# Designing a nanobody against glutaredoxin

The target is glutaredoxin: MSQVVVYSSDWCPYCMRAKALLEKKGVAFEEIKVDGKPQVRAEMAQKAGRTSVPQIWIGAKHIGGCDDLFALERAGKLDALLLV

The starting nanobody, numbered sequentially rather than by an antibody scheme: EVQLVESGGGLVQAGGSLRLSCAASGFTDEIILTDWYRQAPGKQRVVVASISSRGSTAYSNSVKGRFTISRDNAKNTVYLQMNSLKPEDTAVYYCAAITPYGRGSYSDYYWGQGTQVTVSS

This is the structural model for those sequences.
Amino acid sequence: MSQVVVYSSDWCPYCMRAKALLEKKGVAFEEIKVDGKPQVRAEMAQKAGRTSVPQIWIGAKHIGGCDDLFALERAGKLDALLLV
Amino acid sequence: EVQLVESGGGLVQAGGSLRLSCAASGFTDEIILTDWYRQAPGKQRVVVASISSRGSTAYSNSVKGRFTISRDNAKNTVYLQMNSLKPEDTAVYYCAAITPYGRGSYSDYYWGQGTQVTVSS
Repeated sequence: MSQVVVYSSDWCPYCMRAKALLEKKGVAFEEIKVDGKPQVRAEMAQKAGRTSVPQIWIGAKHIGGCDDLFALERAGKLDALLLV
Repeated sequence: EVQLVESGGGLVQAGGSLRLSCAASGFTDEIILTDWYRQAPGKQRVVVASISSRGSTAYSNSVKGRFTISRDNAKNTVYLQMNSLKPEDTAVYYCAAITPYGRGSYSDYYWGQGTQVTVSS
């Protein structure tokens, strides 16, 4: 089972959407909150190349944000990534 | 046909309470998240509360502690209990449903027609 990591914040509608999809898949994920933690947000930005939440990794693969996760689901590619 | 029907809006004095309902019917895909949005006159439509199909909730700071979102799976209905209402809560309230196989944009949400909430001082 690939490790799933989600950078998020407490009031974040796109984060809620991304997490809801992962929950539907039955996938456990590590959630890393960026609220009030500028160092954590900077680490996310360095790793993702983006400053916005959510940012999602499956294993070593940077998926992107909410729209990127849903695009994989619509393309039928998300399940395979979660199993690797 | 897919429908979301809001109800429970109306006129109430400040400090009062209302309970909004969002009844879903005709969906073939699982609704994974339901949001309540509101649109005040001259303002953008903004989300104020969310509930996932597994029961996780989130609230904007403007309504946290006063509004409670809940769901009744047997009735395919999501509720918004609004307590301690203020004139600033006056808006048209919309429910929106998100499914995993929509088009992946704002236009892919399923929307109700809205219910007016008016809070008088």

Every structure and outcome here is a computed prediction, not an experimental measurement.

## 1. Ser50 to Leu

Ser50, in the binder's CDR2 loop, only grazes the target's Trp11 and Met16. With Leu in its place, the candidate ranks higher than the starting design and becomes the reference, the design on which further swaps are made and judged.

Leu50 packs against the target's Trp11, Pro13 and Met16, although the binder's Glu30 loses contact with target Lys24. A larger, nonpolar side chain probably covers a hydrophobic patch that the small, polar Ser leaves open.

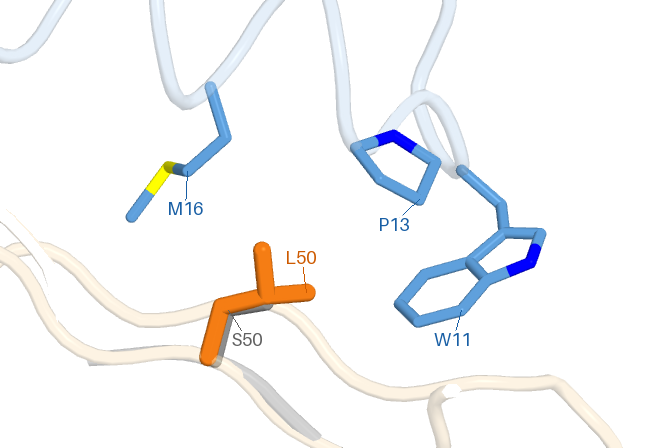
Ser50 to Leu beside the target's Trp11, Pro13 and Met16, with the old side chain in gray, the new one in orange and target residues in blue. Each close-up shows one of several predicted models, with close polar atoms joined by dashes; the text counts only contacts that most of the models share.

## 2. Arg54 to Lys

Arg54 in CDR2 lies against the target's Glu23 and hydrogen bonds to its backbone. Swapping it for Lys leaves computed binding about level, and the reference keeps Arg.

Lys54 still rests on Glu23 but lacks the backbone hydrogen bond. That bond therefore seems dispensable, at least when a long, positively charged side chain remains near the acidic residue.

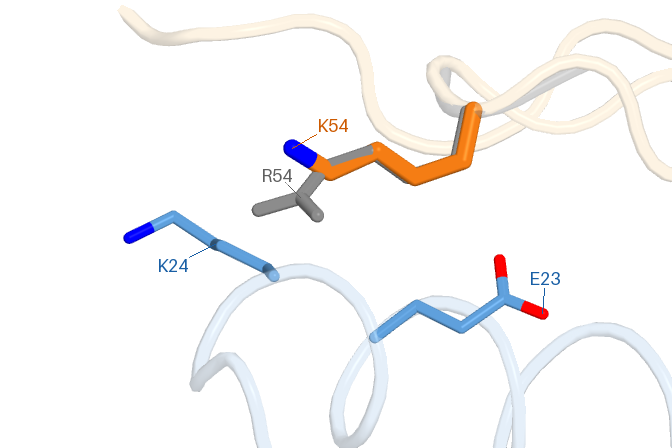
Arg54 to Lys, with the target's Glu23 and Lys24.

## 3. Thr57 to Met

This swap puts the longer Met in place of CDR2's Thr57, which just brushes the target's Met16. The candidate ranks about the same as the reference, so Thr stays.

Met57 makes only the same glancing contact. Extra hydrophobic length apparently offers little unless it ends up buried against the target.

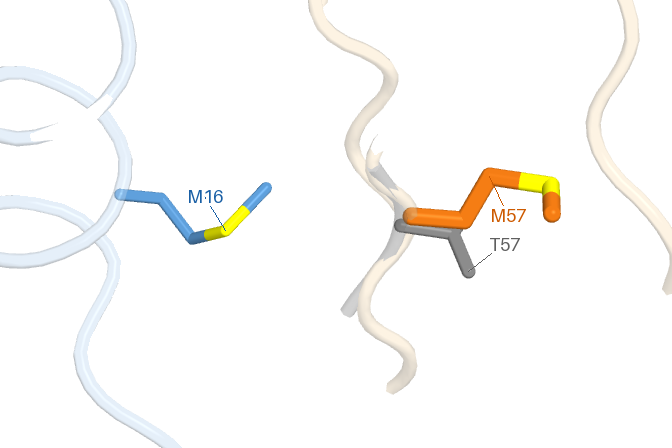
Thr57 to Met, shown with the target's Met16.

## 4. Ile98 to Phe

Ile98 in CDR3 packs against the target's Arg17 and Phe70. With aromatic Phe here, the candidate is predicted to bind worse and is set aside.

Phe98 keeps the contact with Phe70 but not with Arg17. Nearby, the binder's Ile32 comes off target Phe70, while its Tyr101 gains contact with target Lys24. The ring may take up room that its neighbours need, so a swap has to be judged by its surroundings as well as its own contacts.

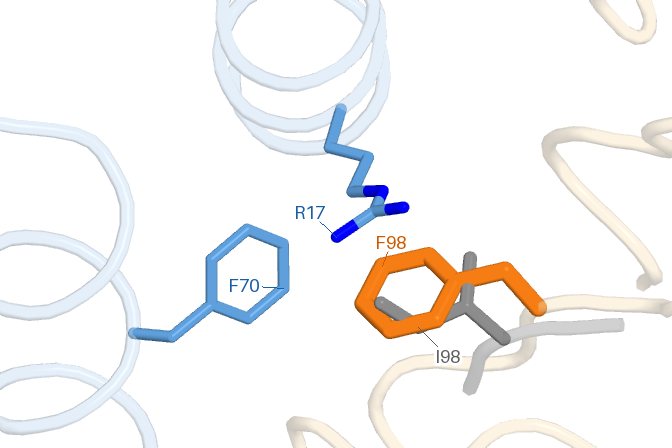
Ile98 to Phe, alongside the target's Arg17 and Phe70.

## 5. Ser52 to Thr

In the reference, CDR2's Ser52 makes only light contact with the target's Met16, Ala20 and Glu23. Thr keeps the hydroxyl and adds a methyl group. Computed binding goes up, and Thr52 joins Leu50 in the new reference.

Thr52 packs against Ala20 and Glu23 and hydrogen bonds to Glu23, while the binder's Tyr37 loses its hydrogen bond to target Arg17. The methyl plausibly fills a small gap on the helix and helps hold the hydroxyl toward the acid.

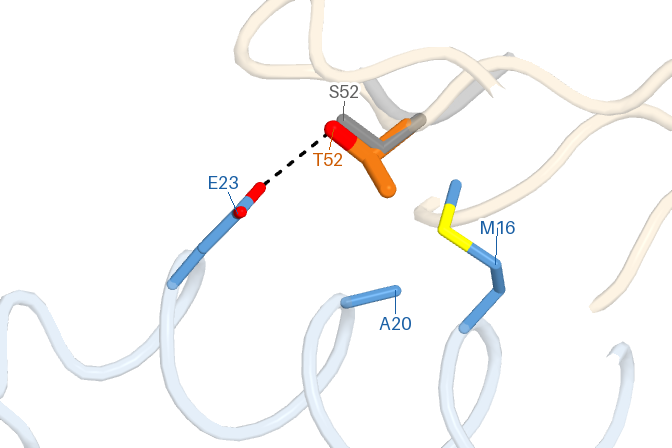
Ser52 to Thr, with Met16, Ala20 and Glu23 of the target.

## 6. Ile32 to Trp

Ile32 in CDR1 nestles among the target's Ala20, Leu21, Lys24 and Phe70. The candidate with Trp ranks far lower, and Ile is retained.

The prediction no longer places the binder reliably, so there are no new contacts to read. A likely explanation is that this largely nonpolar hollow between helices fits Ile but cannot hold the much larger indole ring.

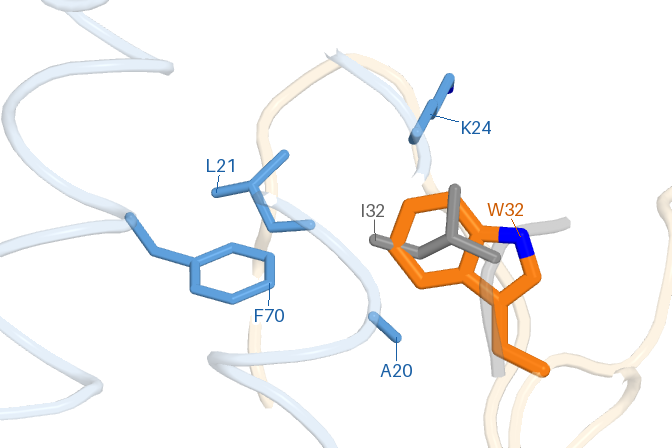
Ile32 to Trp, with the target's Ala20, Leu21, Lys24 and Phe70.

## 7. Ile98 to Trp

Trp now replaces Ile98, the CDR3 residue that rests on the target's Arg17 and Phe70. Computed binding goes down sharply, leaving the reference unchanged.

No dependable bound arrangement emerges. Taken with the Phe candidate, this suggests a size limit at position 98: the bigger the aromatic side chain, the greater the penalty.

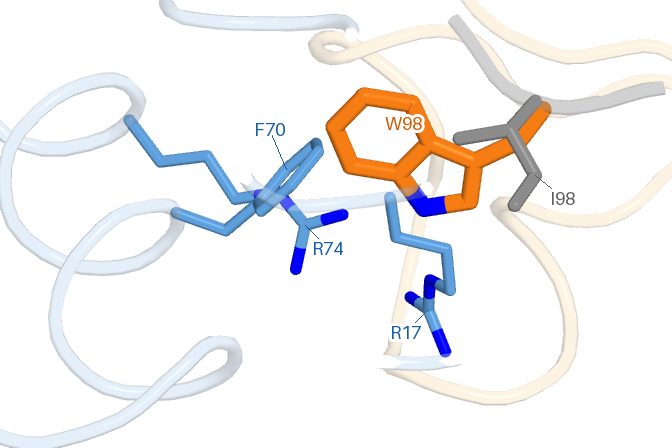
Ile98 to Trp, overlaid on the earlier design's pose, with the target's Arg17, Phe70 and Arg74.

## 8. Tyr59 to His

Tyr59 in CDR2 skims the target's Trp11, and His offers a smaller, more polar ring. This candidate is predicted to bind better. It becomes the reference, carrying Leu50, Thr52 and His59.

His59 touches Trp11 just as lightly, and the binder's Ile98 loses its packing against target Phe70. These contacts do not explain the gain.

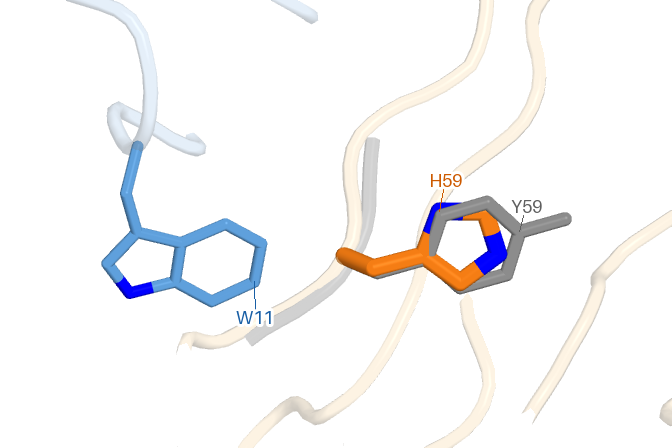
Tyr59 to His, next to the target's Trp11.

## 9. Tyr109 to His

The same swap is made in CDR3, where the reference's Tyr109 has only marginal contact with the target's Arg17. The ranking hardly moves, and Tyr is kept.

His109 is equally peripheral to Arg17. Neither ring appears to contribute much to the interface in this setting.

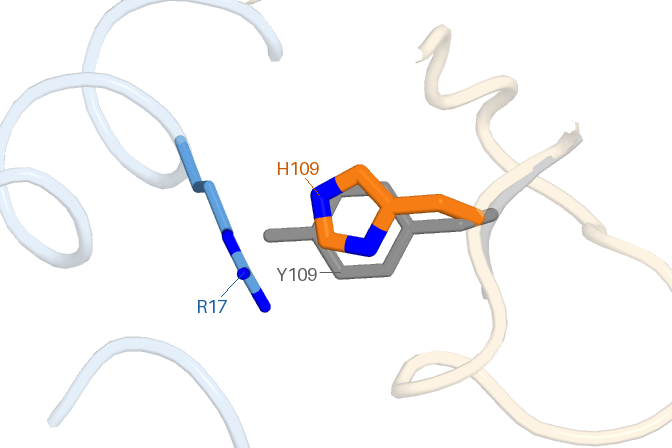
Tyr109 to His, shown with the target's Arg17.

## 10. Arg54 to Val

In the current reference, the binder's Arg54 packs against target Glu23 without its earlier backbone hydrogen bond. Short, branched Val takes its place. The candidate is predicted to bind far worse and is dropped.

Val54 still touches Glu23, but other contacts loosen. The binder's Leu33 leaves target Met16, its Thr52 stops packing against Glu23, and its Pro100 loses a backbone hydrogen bond to target Arg74. Binder Glu30 does regain target Lys24. Since Lys is tolerated here, the loss of charge or reach is a plausible cause.

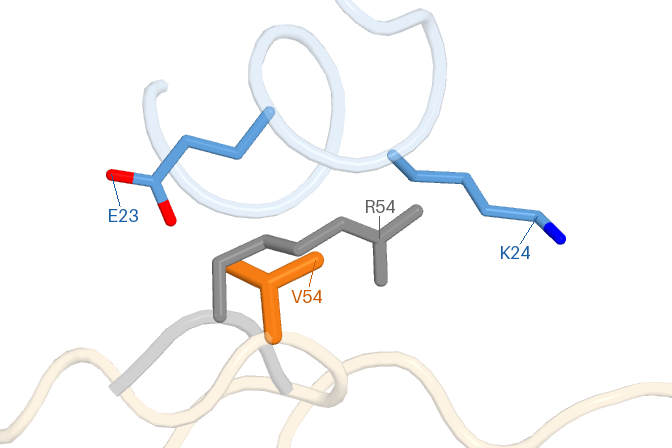
Arg54 to Val, with Glu23 and Lys24 of the target.

## 11. Pro100 to Trp

Pro100 in CDR3 sits against the target's Lys24, and its backbone hydrogen bonds to target Arg74. With Trp here, computed binding goes down steeply, so Pro remains.

The binder's placement becomes too uncertain to assign contacts. Pro restricts backbone rotation and may hold CDR3 in a shape that suits the target, while Trp both removes that restraint and adds bulk. This swap cannot separate the two effects.

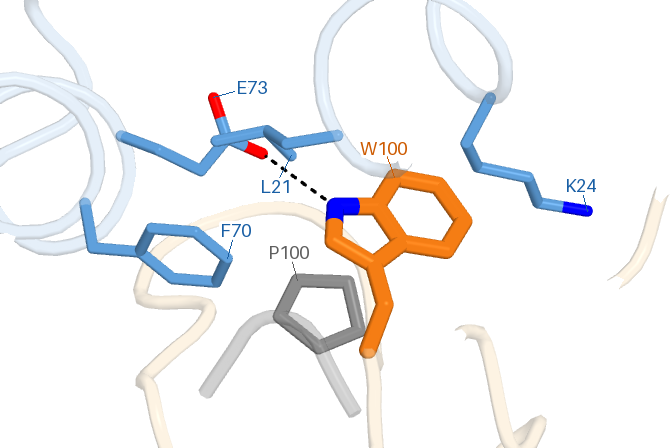
Pro100 to Trp, with the target's Leu21, Lys24, Phe70 and Glu73.

## 12. Thr52 to Val

The binder's Thr52 packs against the target's Ala20 and Glu23 and hydrogen bonds to the latter. Val has nearly the same shape, with a methyl in place of the hydroxyl. The candidate ranks far below the reference, which keeps Thr.

The prediction yields no trustworthy complex, but the series is informative. Ser has the hydroxyl without the branch, Val has the branch without the hydroxyl, and Thr outranks each. The position probably needs the hydrogen bond donor and benefits from the added packing.

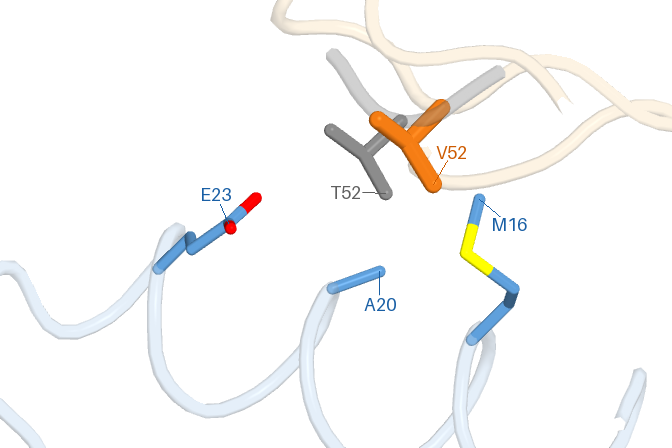
Thr52 to Val, alongside the target's Met16, Ala20 and Glu23.

## 13. Arg54 to Tyr

Tyr, large but uncharged, replaces the binder's Arg54 at its contact with target Glu23. Computed binding goes down, and the swap is not carried forward.

Tyr54 packs against both Glu23 and the target's Lys24, while the backbone hydrogen bond between binder Pro100 and target Arg74 disappears. Tyr's greater reach may explain why it costs less than Val, but broader packing does not seem to replace a positive charge.

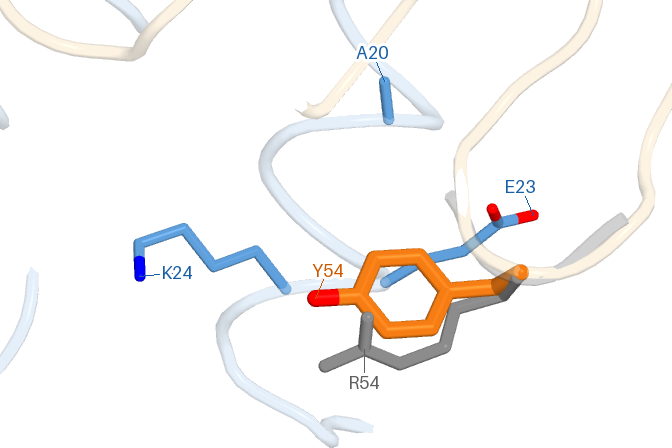
Arg54 to Tyr, with the target's Ala20, Glu23 and Lys24.

## 14. Gly102 to Asp

Gly102 in CDR3 lies at the fringe of the target's Arg74, so Asp would bring a negative charge near a positive one. The candidate ranks lower, and Gly stays.

Asp102 finds no lasting contact with the target. Arg74 also loses its hydrogen bond to the backbone of binder Pro100, its packing with binder Tyr101 and its salt bridge with binder Asp108. Gly can adopt backbone angles that are difficult for other residues, and the loop may rely on this to present those neighbours.

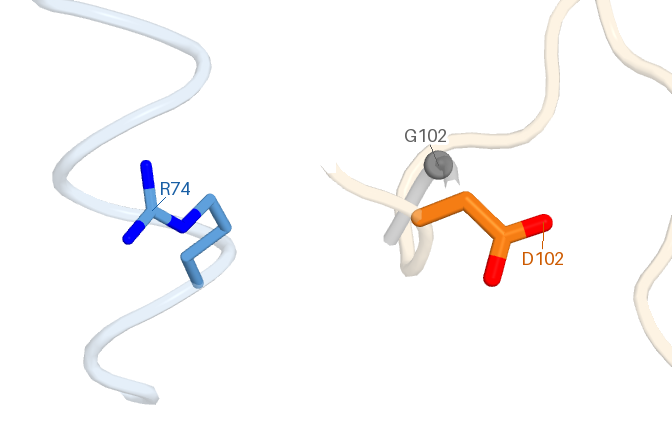
Gly102 to Asp, shown with the target's Arg74.

## 15. Leu33 to Ile

Leu33 in CDR1 lies across the target's Met16, Arg17 and Ala20. Ile is the same size but branches closer to the backbone. The candidate is predicted to bind much worse, and the reference keeps Leu.

Ile33 holds Met16 and Arg17 but misses Ala20. At target Glu23, the binder's Thr52 loses its packing and hydrogen bond, and its Ser56 loses a hydrogen bond too, although its Arg54 regains one to the backbone. The altered branching may shift how the binder sits on the helix, pulling CDR2 out of register.

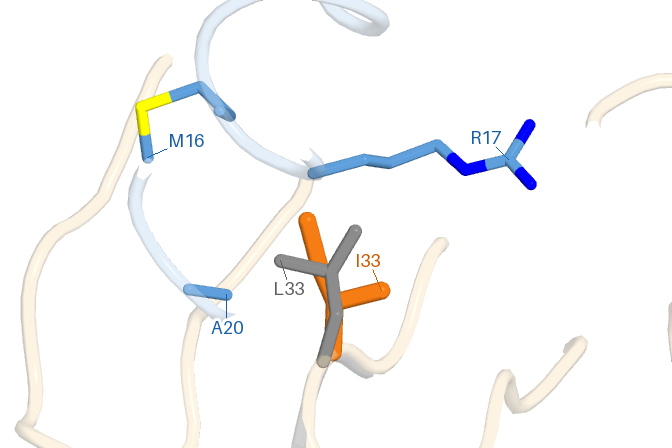
Leu33 to Ile, with Met16, Arg17 and Ala20 of the target.

## 16. Arg54 to Asn

Here the binder's Arg54, resting on target Glu23, gives way to the short, polar and neutral Asn. Computed binding goes down by a wide margin, so Arg is retained.

The modelled complex is too uncertain to interpret. Across this position, Lys matches Arg, Tyr falls behind, and Val and Asn fall far behind. The pattern suggests that length and positive charge both matter, and that polarity alone is insufficient.

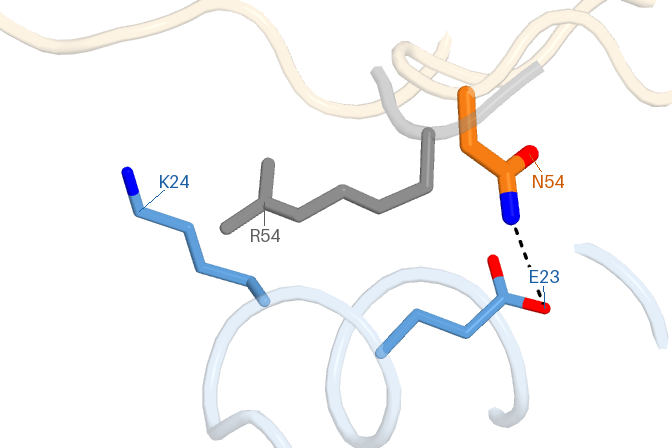
Arg54 to Asn, alongside the target's Glu23 and Lys24.

## 17. Leu50 to Val

Leu50 in CDR2 covers the target's Trp11, Pro13 and Met16. Val is also hydrophobic but one carbon smaller. This candidate ranks lower, and Leu stays in place.

Val50 reaches only Met16, and the binder's Thr52 loses its packing against target Glu23. As with Ser, the side chain is probably too short to span the patch.

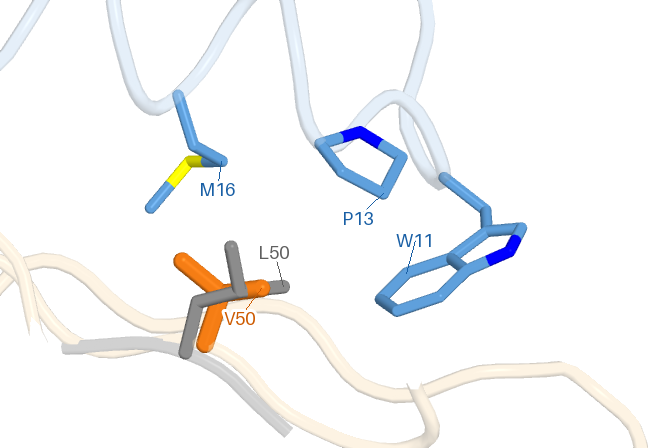
Leu50 to Val, with the target's Trp11, Pro13 and Met16.

## The resulting design and what glutaredoxin asks of a binder

The best design overall combines Ser50 to Leu, Ser52 to Thr and Tyr59 to His. It ranks far higher than the starting nanobody, and its interface is predicted with moderate confidence.

Its sequence: EVQLVESGGGLVQAGGSLRLSCAASGFTDEIILTDWYRQAPGKQRVVVALITSRGSTAHSNSVKGRFTISRDNAKNTVYLQMNSLKPEDTAVYYCAAITPYGRGSYSDYYWGQGTQVTVSS

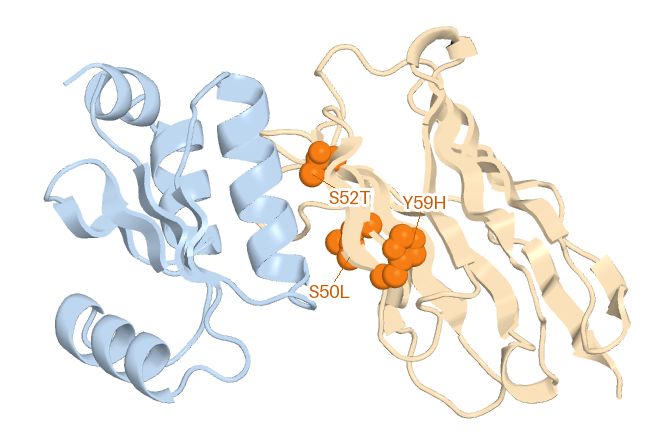
The whole final complex, with the target in pale blue, the binder in pale orange and the side chains that differ from the start as orange spheres.

The predictions favor closely fitted aliphatic side chains on the target's nonpolar surfaces. The patch formed by target Trp11, Pro13 and Met16 suits the reach of Leu at binder position 50, flanked by the binder's Val47, Ala58 and Ser60. Against the target's helices, the binder fares best with Ile32, Leu33 and Ile98. Shape seems to matter as well as size, given the cost of exchanging Leu33 for its isomer.

Around target Glu23, the predictions favor hydrogen bond donors and positive charge: Thr at binder position 52, supported by Ser56, and Arg or Lys at 54. In CDR3 they favor keeping Pro100 and Gly102, which probably shape the loop. There the binder's Tyr101 meets target Glu73 and Arg74, and its Asp108 forms salt bridges with target Arg17 and Arg74, though no swap tests Ser56, Tyr101 or Asp108 directly. His is also favored at binder position 59, for no reason evident in the contacts.

On the binder, the predictions argue against Trp at 32 or 100, aromatic rings at 98, short or neutral side chains at 54, shortening Leu50 and removing the hydroxyl at 52. They also caution against trading a loop Gly for a charged residue simply because an opposite charge lies nearby.